Target, a NUDIX hydrolase from the Terrabacteria group: MRVANKAIIVRDEHLLVTVNSGDFPTFYLCPGGGQDHGEDAYAGLRRECREEIGCEVLVGELAFVRDYIAADHEFADQDAWAHQREAYFFCDLAPGAEPRMTDAGDLWQTGIAWLPVDGLHDQPLWPRALARWLATAEADRPRYLGNVN

Starting design, a 93-residue minibinder: SDFFDAFLDGSFAEPMGMLMDWLMEKIAELAKDKDIDEMTPQEMFDFLKENLSENQFQVFLIMVGLFPGNPEDSPNFDARMKSFMKYLKKFMQ

Predicted starting complex, target first:
């Protein structure tokens, strides 16, 4: 099982995402990624944001945790190894910071975008549960989502 | 490998189901004029390697369990390719 941490950064009612494109349909992810051995979630998330959006972030409260467990396929039984636990944290950009591409970003990352929060359900944003969670009234938001995508 | 680590570190696991579904549709289109029953595992592997991009081929290798390592040296190469070819044939029907 891998552990990953993701940053929910909202500014002016827009969600900051990485743009991933190339030989596949474009998709959006929150900044973040795998936690290295010897890091806590805060250190790992700050490192990933420096790599992917070129910014220091102020890590805030835990928003939610979810599991991703690869779907069982007839020929993909060996791929049941794909199990990642993800923690999503509210983050703010450091004062004056502007997100930018770096040389250290993910292989398929081709950009950075700000998506209107009101329209996230129509965007290729993953996990799909994130748009629903953000649209849920704060008092009703669960902290653990289970195995969702 | 750097590709595999970057793939997992970028949390591409989240969209993997979408990518696999899209890739199956792409492979079915590429193979639409092929007689799958007349192909060996090696012929299908070579066909996909020639017709998929490097990134798409790496997703294919993950999908069929020939990653990490050299897929052609895997003791499971024939079995996994045969299982994929059976699935592809069913998918194309």

The site is a largely aromatic surface of strands and loops. Binder helix 1 meets target R2, W81 and W108, while helix 2 lies along target F24, F27, Y68 and W126. Binder helix 4 reaches the target's D23–F24 loop and, together with helix 5, its F75. All structures and binding outcomes here are computational estimates, and none has been measured.

The first variant carries F7→Y, and its predicted hold on the target is neither tighter nor looser than the starting design's. Binder F7 rests against target W108, whereas tyrosine finds no lasting partner. The binder shifts, bringing its S11 against target L29 and its E14 against target N149, which may offset the loss. The starting design remains the running best.

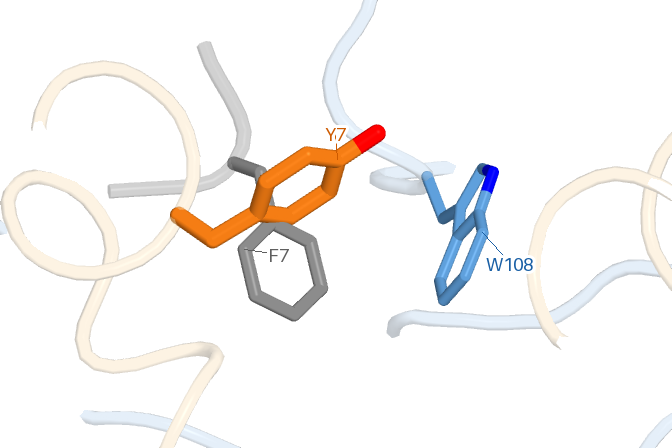
F7→Y beside target W108, with the old side chain in gray, the new one in orange and the target in blue. Each close-up shows one of several predicted models, with close polar atoms joined by dashes; only those that persist from model to model count as bonds in the text.

The variant with A13→L, E14→T and Q56→I is predicted to bind less strongly than the running best. Originally, binder A13 sits against target Y68, binder E14 forms a salt bridge with target R66, and binder Q56 hydrogen-bonds to the backbone of target D23. Isoleucine cannot make that side-chain bond, but the variant has no reliable modelled placement, so the cause stays open.

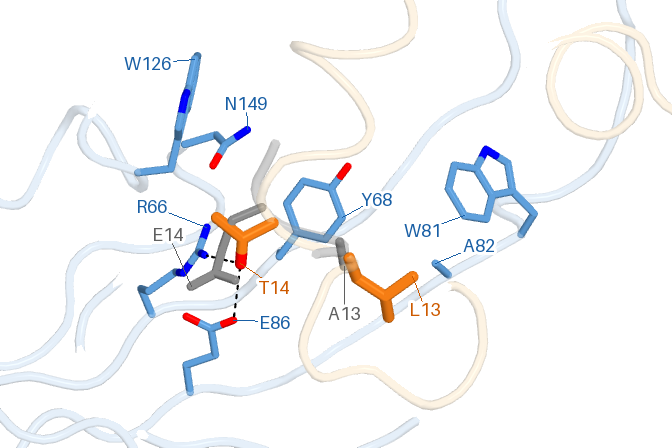
E14→T and A13→L, with target residues including R66, Y68 and W126.

Variant L19→F, Q56→R, R80→A is predicted to be strongly affinity-lowering. Binder L19 normally fits against target F24 and F27, while binder Q56 and R80 hydrogen-bond to target D23 and Q78, respectively. Larger side chains may crowd the area around target F24, and alanine cannot replace arginine's bond. With the new complex uncertain, no single replacement can be blamed.

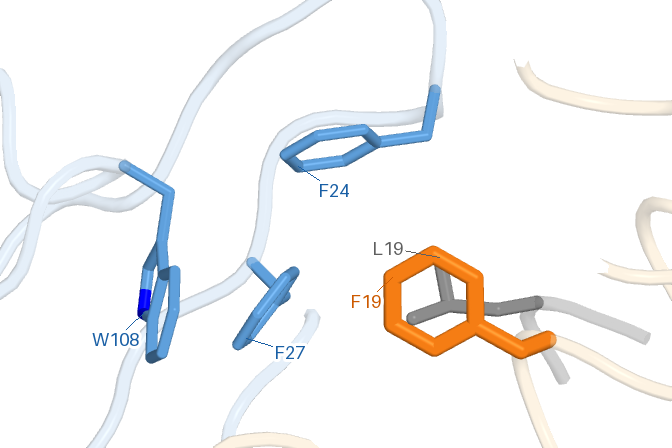
L19→F among target F24, F27 and W108.

With S53→Q, Q56→M and R80→Y, the binder's computed hold is looser. In the running best, binder S53 and Q56 both hydrogen-bond to target D23, and binder R80 to target Q78. These polar pairings plausibly depend on side-chain length and chemistry, though the variant cannot be positioned well enough to tell which survive.

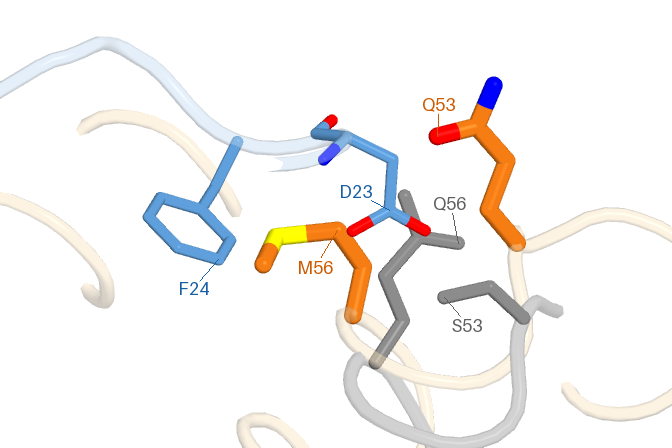
Q56→M and S53→Q near target D23 and F24.

Pairing S53→P with I62→M gives a variant expected to bind less strongly than the running best. Proline lacks the groups with which binder S53 can donate a hydrogen bond to target D23, while binder I62 has no regular target contact to lose. That hints at position 53, but the replacements are not separated and the binding geometry is unresolved.

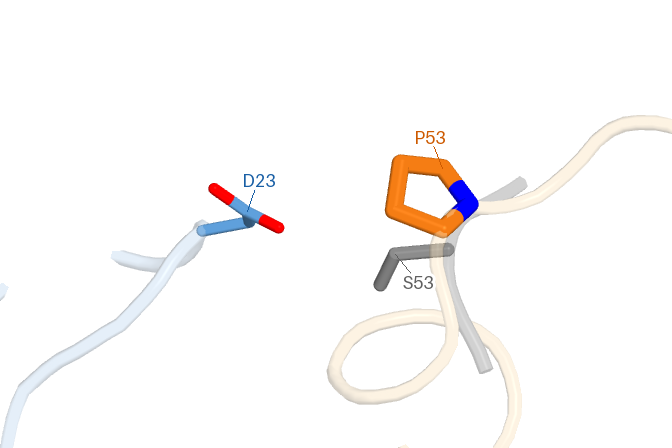
S53→P next to target D23.

Variant E14→G is computed to be affinity-enhancing. Binder E14 lies against target W126, forms a salt bridge with target R66 and hydrogen-bonds to target Y88, but it also sits near the like charge of target E86. Glycine keeps only the backbone hydrogen bond to target N149. Elsewhere, binder P15 gains target L29 and binder S83 gains target F75, while binder D9 loses its salt bridge to target R2. Relief of repulsion or crowding seems to outweigh the bonds surrendered. E14→G is carried forward.

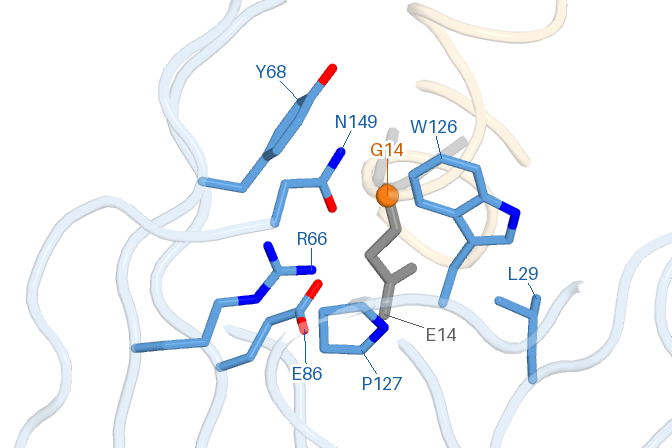
E14→G, with target residues including R66, E86, W126 and N149.

Adding F12→M and G17→T leaves the modelled hold about as tight as before. Methionine keeps binder F12's contacts with target F27 and W108 but gives up L29. Threonine hydrogen-bonds to target Y68, which binder G17 only grazes, and binder F7 and F84 pick up target A82 and F75, respectively. Gains and losses may cancel, and neither replacement is kept.

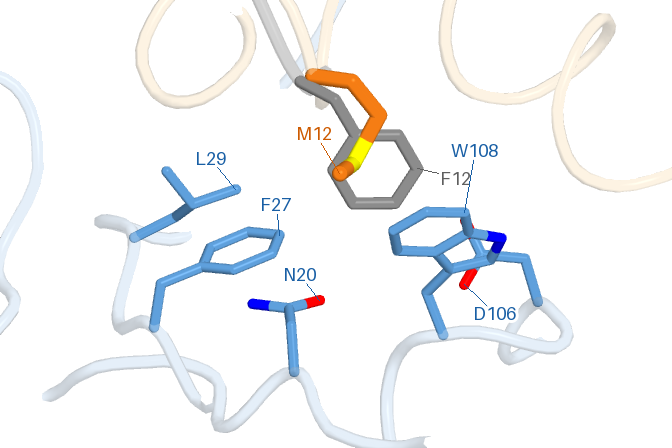
F12→M amid target N20, F27, L29, D106 and W108.

The F3→Y, P15→E variant is predicted to bind far less strongly than the running best. Binder F3 leans on target L107 and W108, and binder P15 nestles among target F27, L29 and W126. Burying a carboxylate in that nonpolar patch is probably costly, although no dependable complex emerges and the tyrosine may contribute.

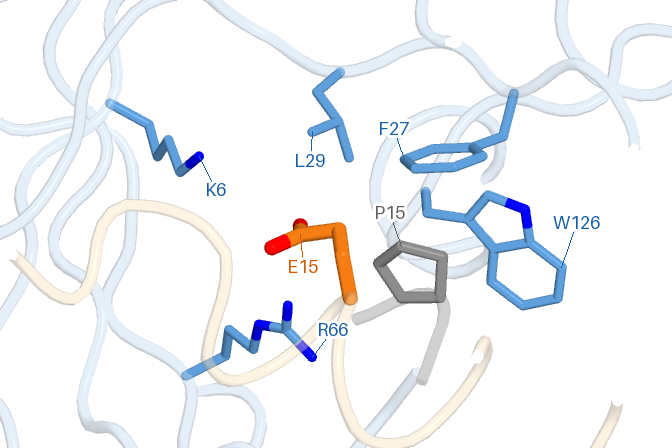
P15→E, with target residues including F27, L29 and W126.

Variant S11→G, F12→K, G69→M is modelled as affinity-enhancing. Like the phenylalanine, binder K12 lies against target F27, L29 and W108, and it adds a salt bridge to target D106 and a hydrogen bond to the backbone of target L107. Binder G11 gives up serine's hydrogen bond to that same aspartate, and binder position 69 has no steady partner before or after. Lysine's nonpolar stem and charged tip appear to suit an aromatic patch with an acidic rim, though its effect is not isolated. All three replacements enter the running best.

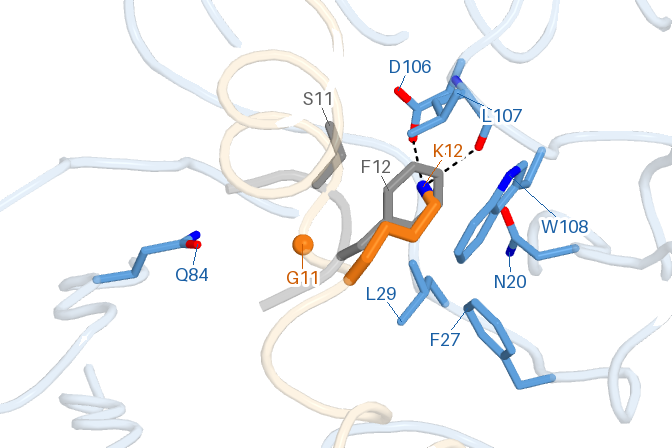
F12→K and S11→G, with target residues including F27, D106, L107 and W108.

With W22→N alone, the predicted hold is far looser. Binder W22 covers target D23, F24 and P25. In the variant, the binder docks differently, with its N22 against target R2 and A82 and hydrogen-bonded to target Q84. A small polar side chain apparently cannot anchor helix 2 on the original loop.

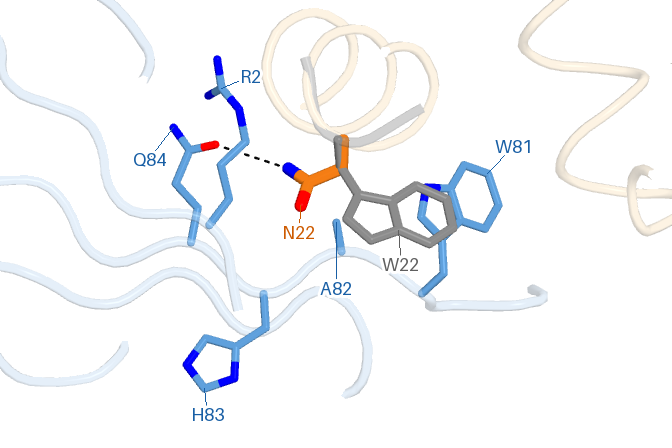
W22→N near target R2, A82 and Q84, with the old binder laid onto the new pose.

The variant combining F7→L, L8→I and K12→Q is expected to bind less strongly than the running best. Binder L7 keeps target L107 but loses W81 and W108, and binder I8 stays on target R2 but lacks the backbone hydrogen bond to target Q84. Binder Q12 retains none of lysine's contacts. A new salt bridge from binder K90 to target E74 seems too little to repay these combined losses.

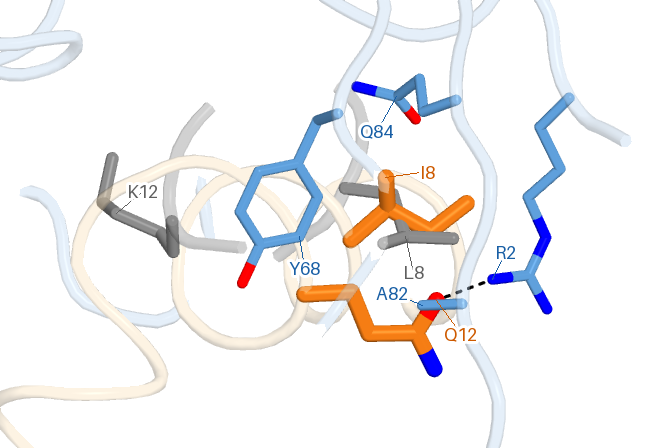
K12→Q and L8→I with target R2, Y68, A82 and Q84, the old binder superposed on the new pose.

Variant D9→N is predicted to be affinity-preserving. The binder's salt bridge to target R2 becomes a hydrogen bond, its backbone pairing with target G34 persists, and its K12 gains a hydrogen bond to target N20. The charge at binder position 9 therefore looks dispensable, but the running best is unchanged.

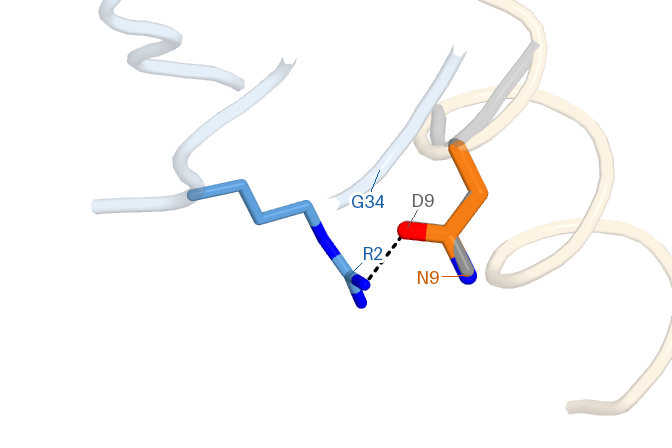
D9→N beside target R2 and G34.

After A6→V, the computed hold is much looser. Binder A6 touches target L107, and valine fails to maintain that contact. Binder F3, F7 and K12 also lose target W108, W81 and L29, respectively. Valine is bulkier, β-branched and less at home in a helix, so it may disturb how helix 1 is seated.

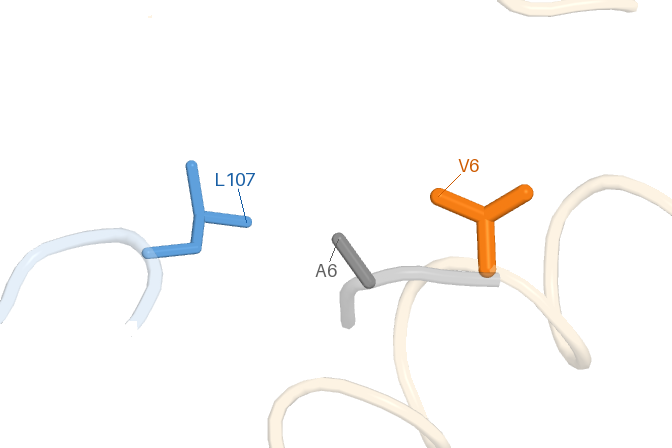
A6→V next to target L107.

The W22→Y, P71→S variant is predicted to bind more strongly than the running best. Binder Y22 stays on target F24 and P25 but releases D23, while binder position 71 has no stable target contact either way. Binder N55 gains a hydrogen bond to the backbone of target G22, and binder Q56 and V59 settle against target F24. Meanwhile, binder F3 and A6 leave target L107, and the former also leaves target W108. The smaller ring may let helix 4 approach the loop, although an indirect effect of the serine is possible. Both replacements are carried forward.

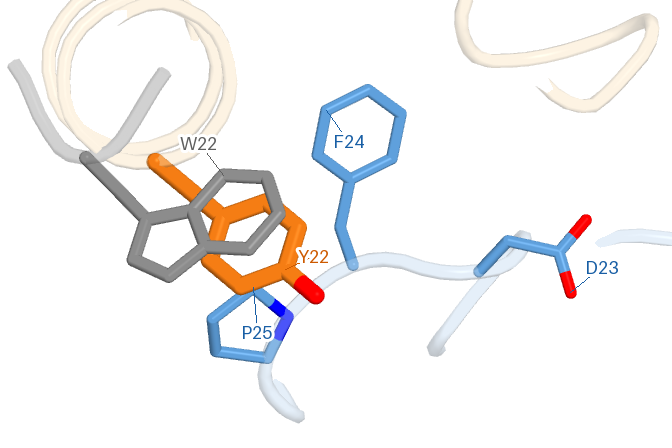
W22→Y with target D23, F24 and P25.

Variant Y22→L, S53→G is computed to be sharply affinity-lowering. It removes both the binder's ring on target F24 and P25 and its hydroxyl beside target D23. No trustworthy arrangement is found, but the result fits the earlier signs that this loop favors an aromatic partner and a small hydrogen-bond donor.

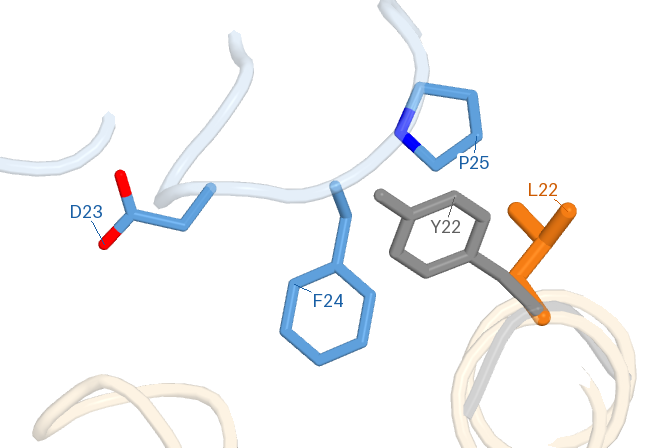
Y22→L at target D23, F24 and P25, with the variant laid onto the earlier design's pose.

With P15→S and L23→I, the modelled hold is looser. Binder S15 still meets target F27 and W126, and binder I23 rests on target F24, which leucine only brushes, so the local contacts do not explain the result. Farther off, binder F3 regains target L107 and W108, but binder F7 and A13 lose target W81, and binder M18 loses target P25. Proline's rigidity may help position its neighbors. Neither replacement is kept.

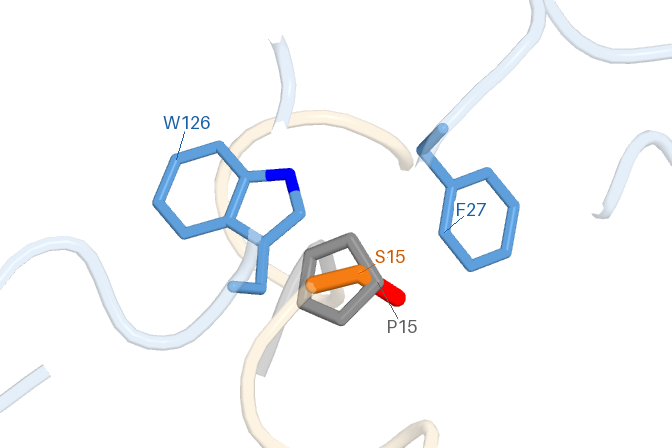
P15→S beside target F27 and W126.

The overall best design carries S11→G, F12→K, E14→G, W22→Y, G69→M and P71→S. Its interface is modelled with confidence, and it is predicted to bind far more strongly than the starting design.

Final sequence: SDFFDAFLDGGKAGPMGMLMDYLMEKIAELAKDKDIDEMTPQEMFDFLKENLSENQFQVFLIMVGLFPMNSEDSPNFDARMKSFMKYLKKFMQ

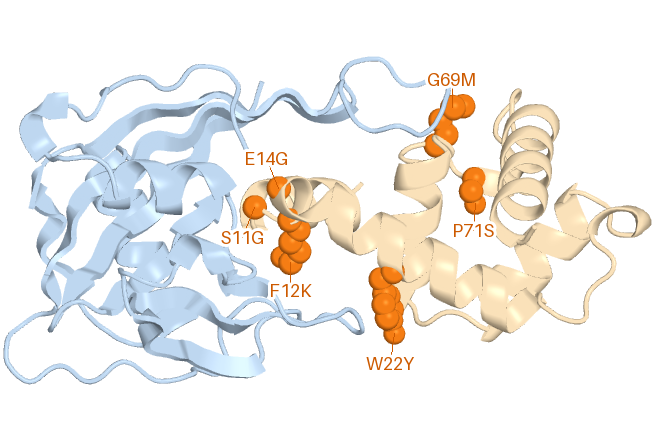
The whole final complex, with the target in pale blue, the binder in pale orange and side chains that differ from the start as orange spheres.

The predictions favor a binder that covers the target's aromatic residues and complements the acidic ones nearby. On helix 2, that means binder K12 spanning target F27, W108 and D106, glycine at binder position 14, and nonpolar binder P15, M18 and L19 around target F27. Binder position 22 does best with an aromatic ring against target F24 and P25, tyrosine in the best design. Binder S53 and Q56 supply hydrogen bonds to target D23. On helix 1, the predictions favor a small residue at 6, an aromatic at 7 near target W81 and W108, and aspartate or asparagine at 9 facing target R2. Binder M63, V64, F84 and Y87 surround target F75 but are untested.

Single replacements argue against glutamate at binder position 14, near target E86, and against valine at 6 or asparagine at 22. Replacing binder P15, S53 or Q56, or placing glutamine at 12, also looks unfavorable, though that evidence comes only from variants with several replacements.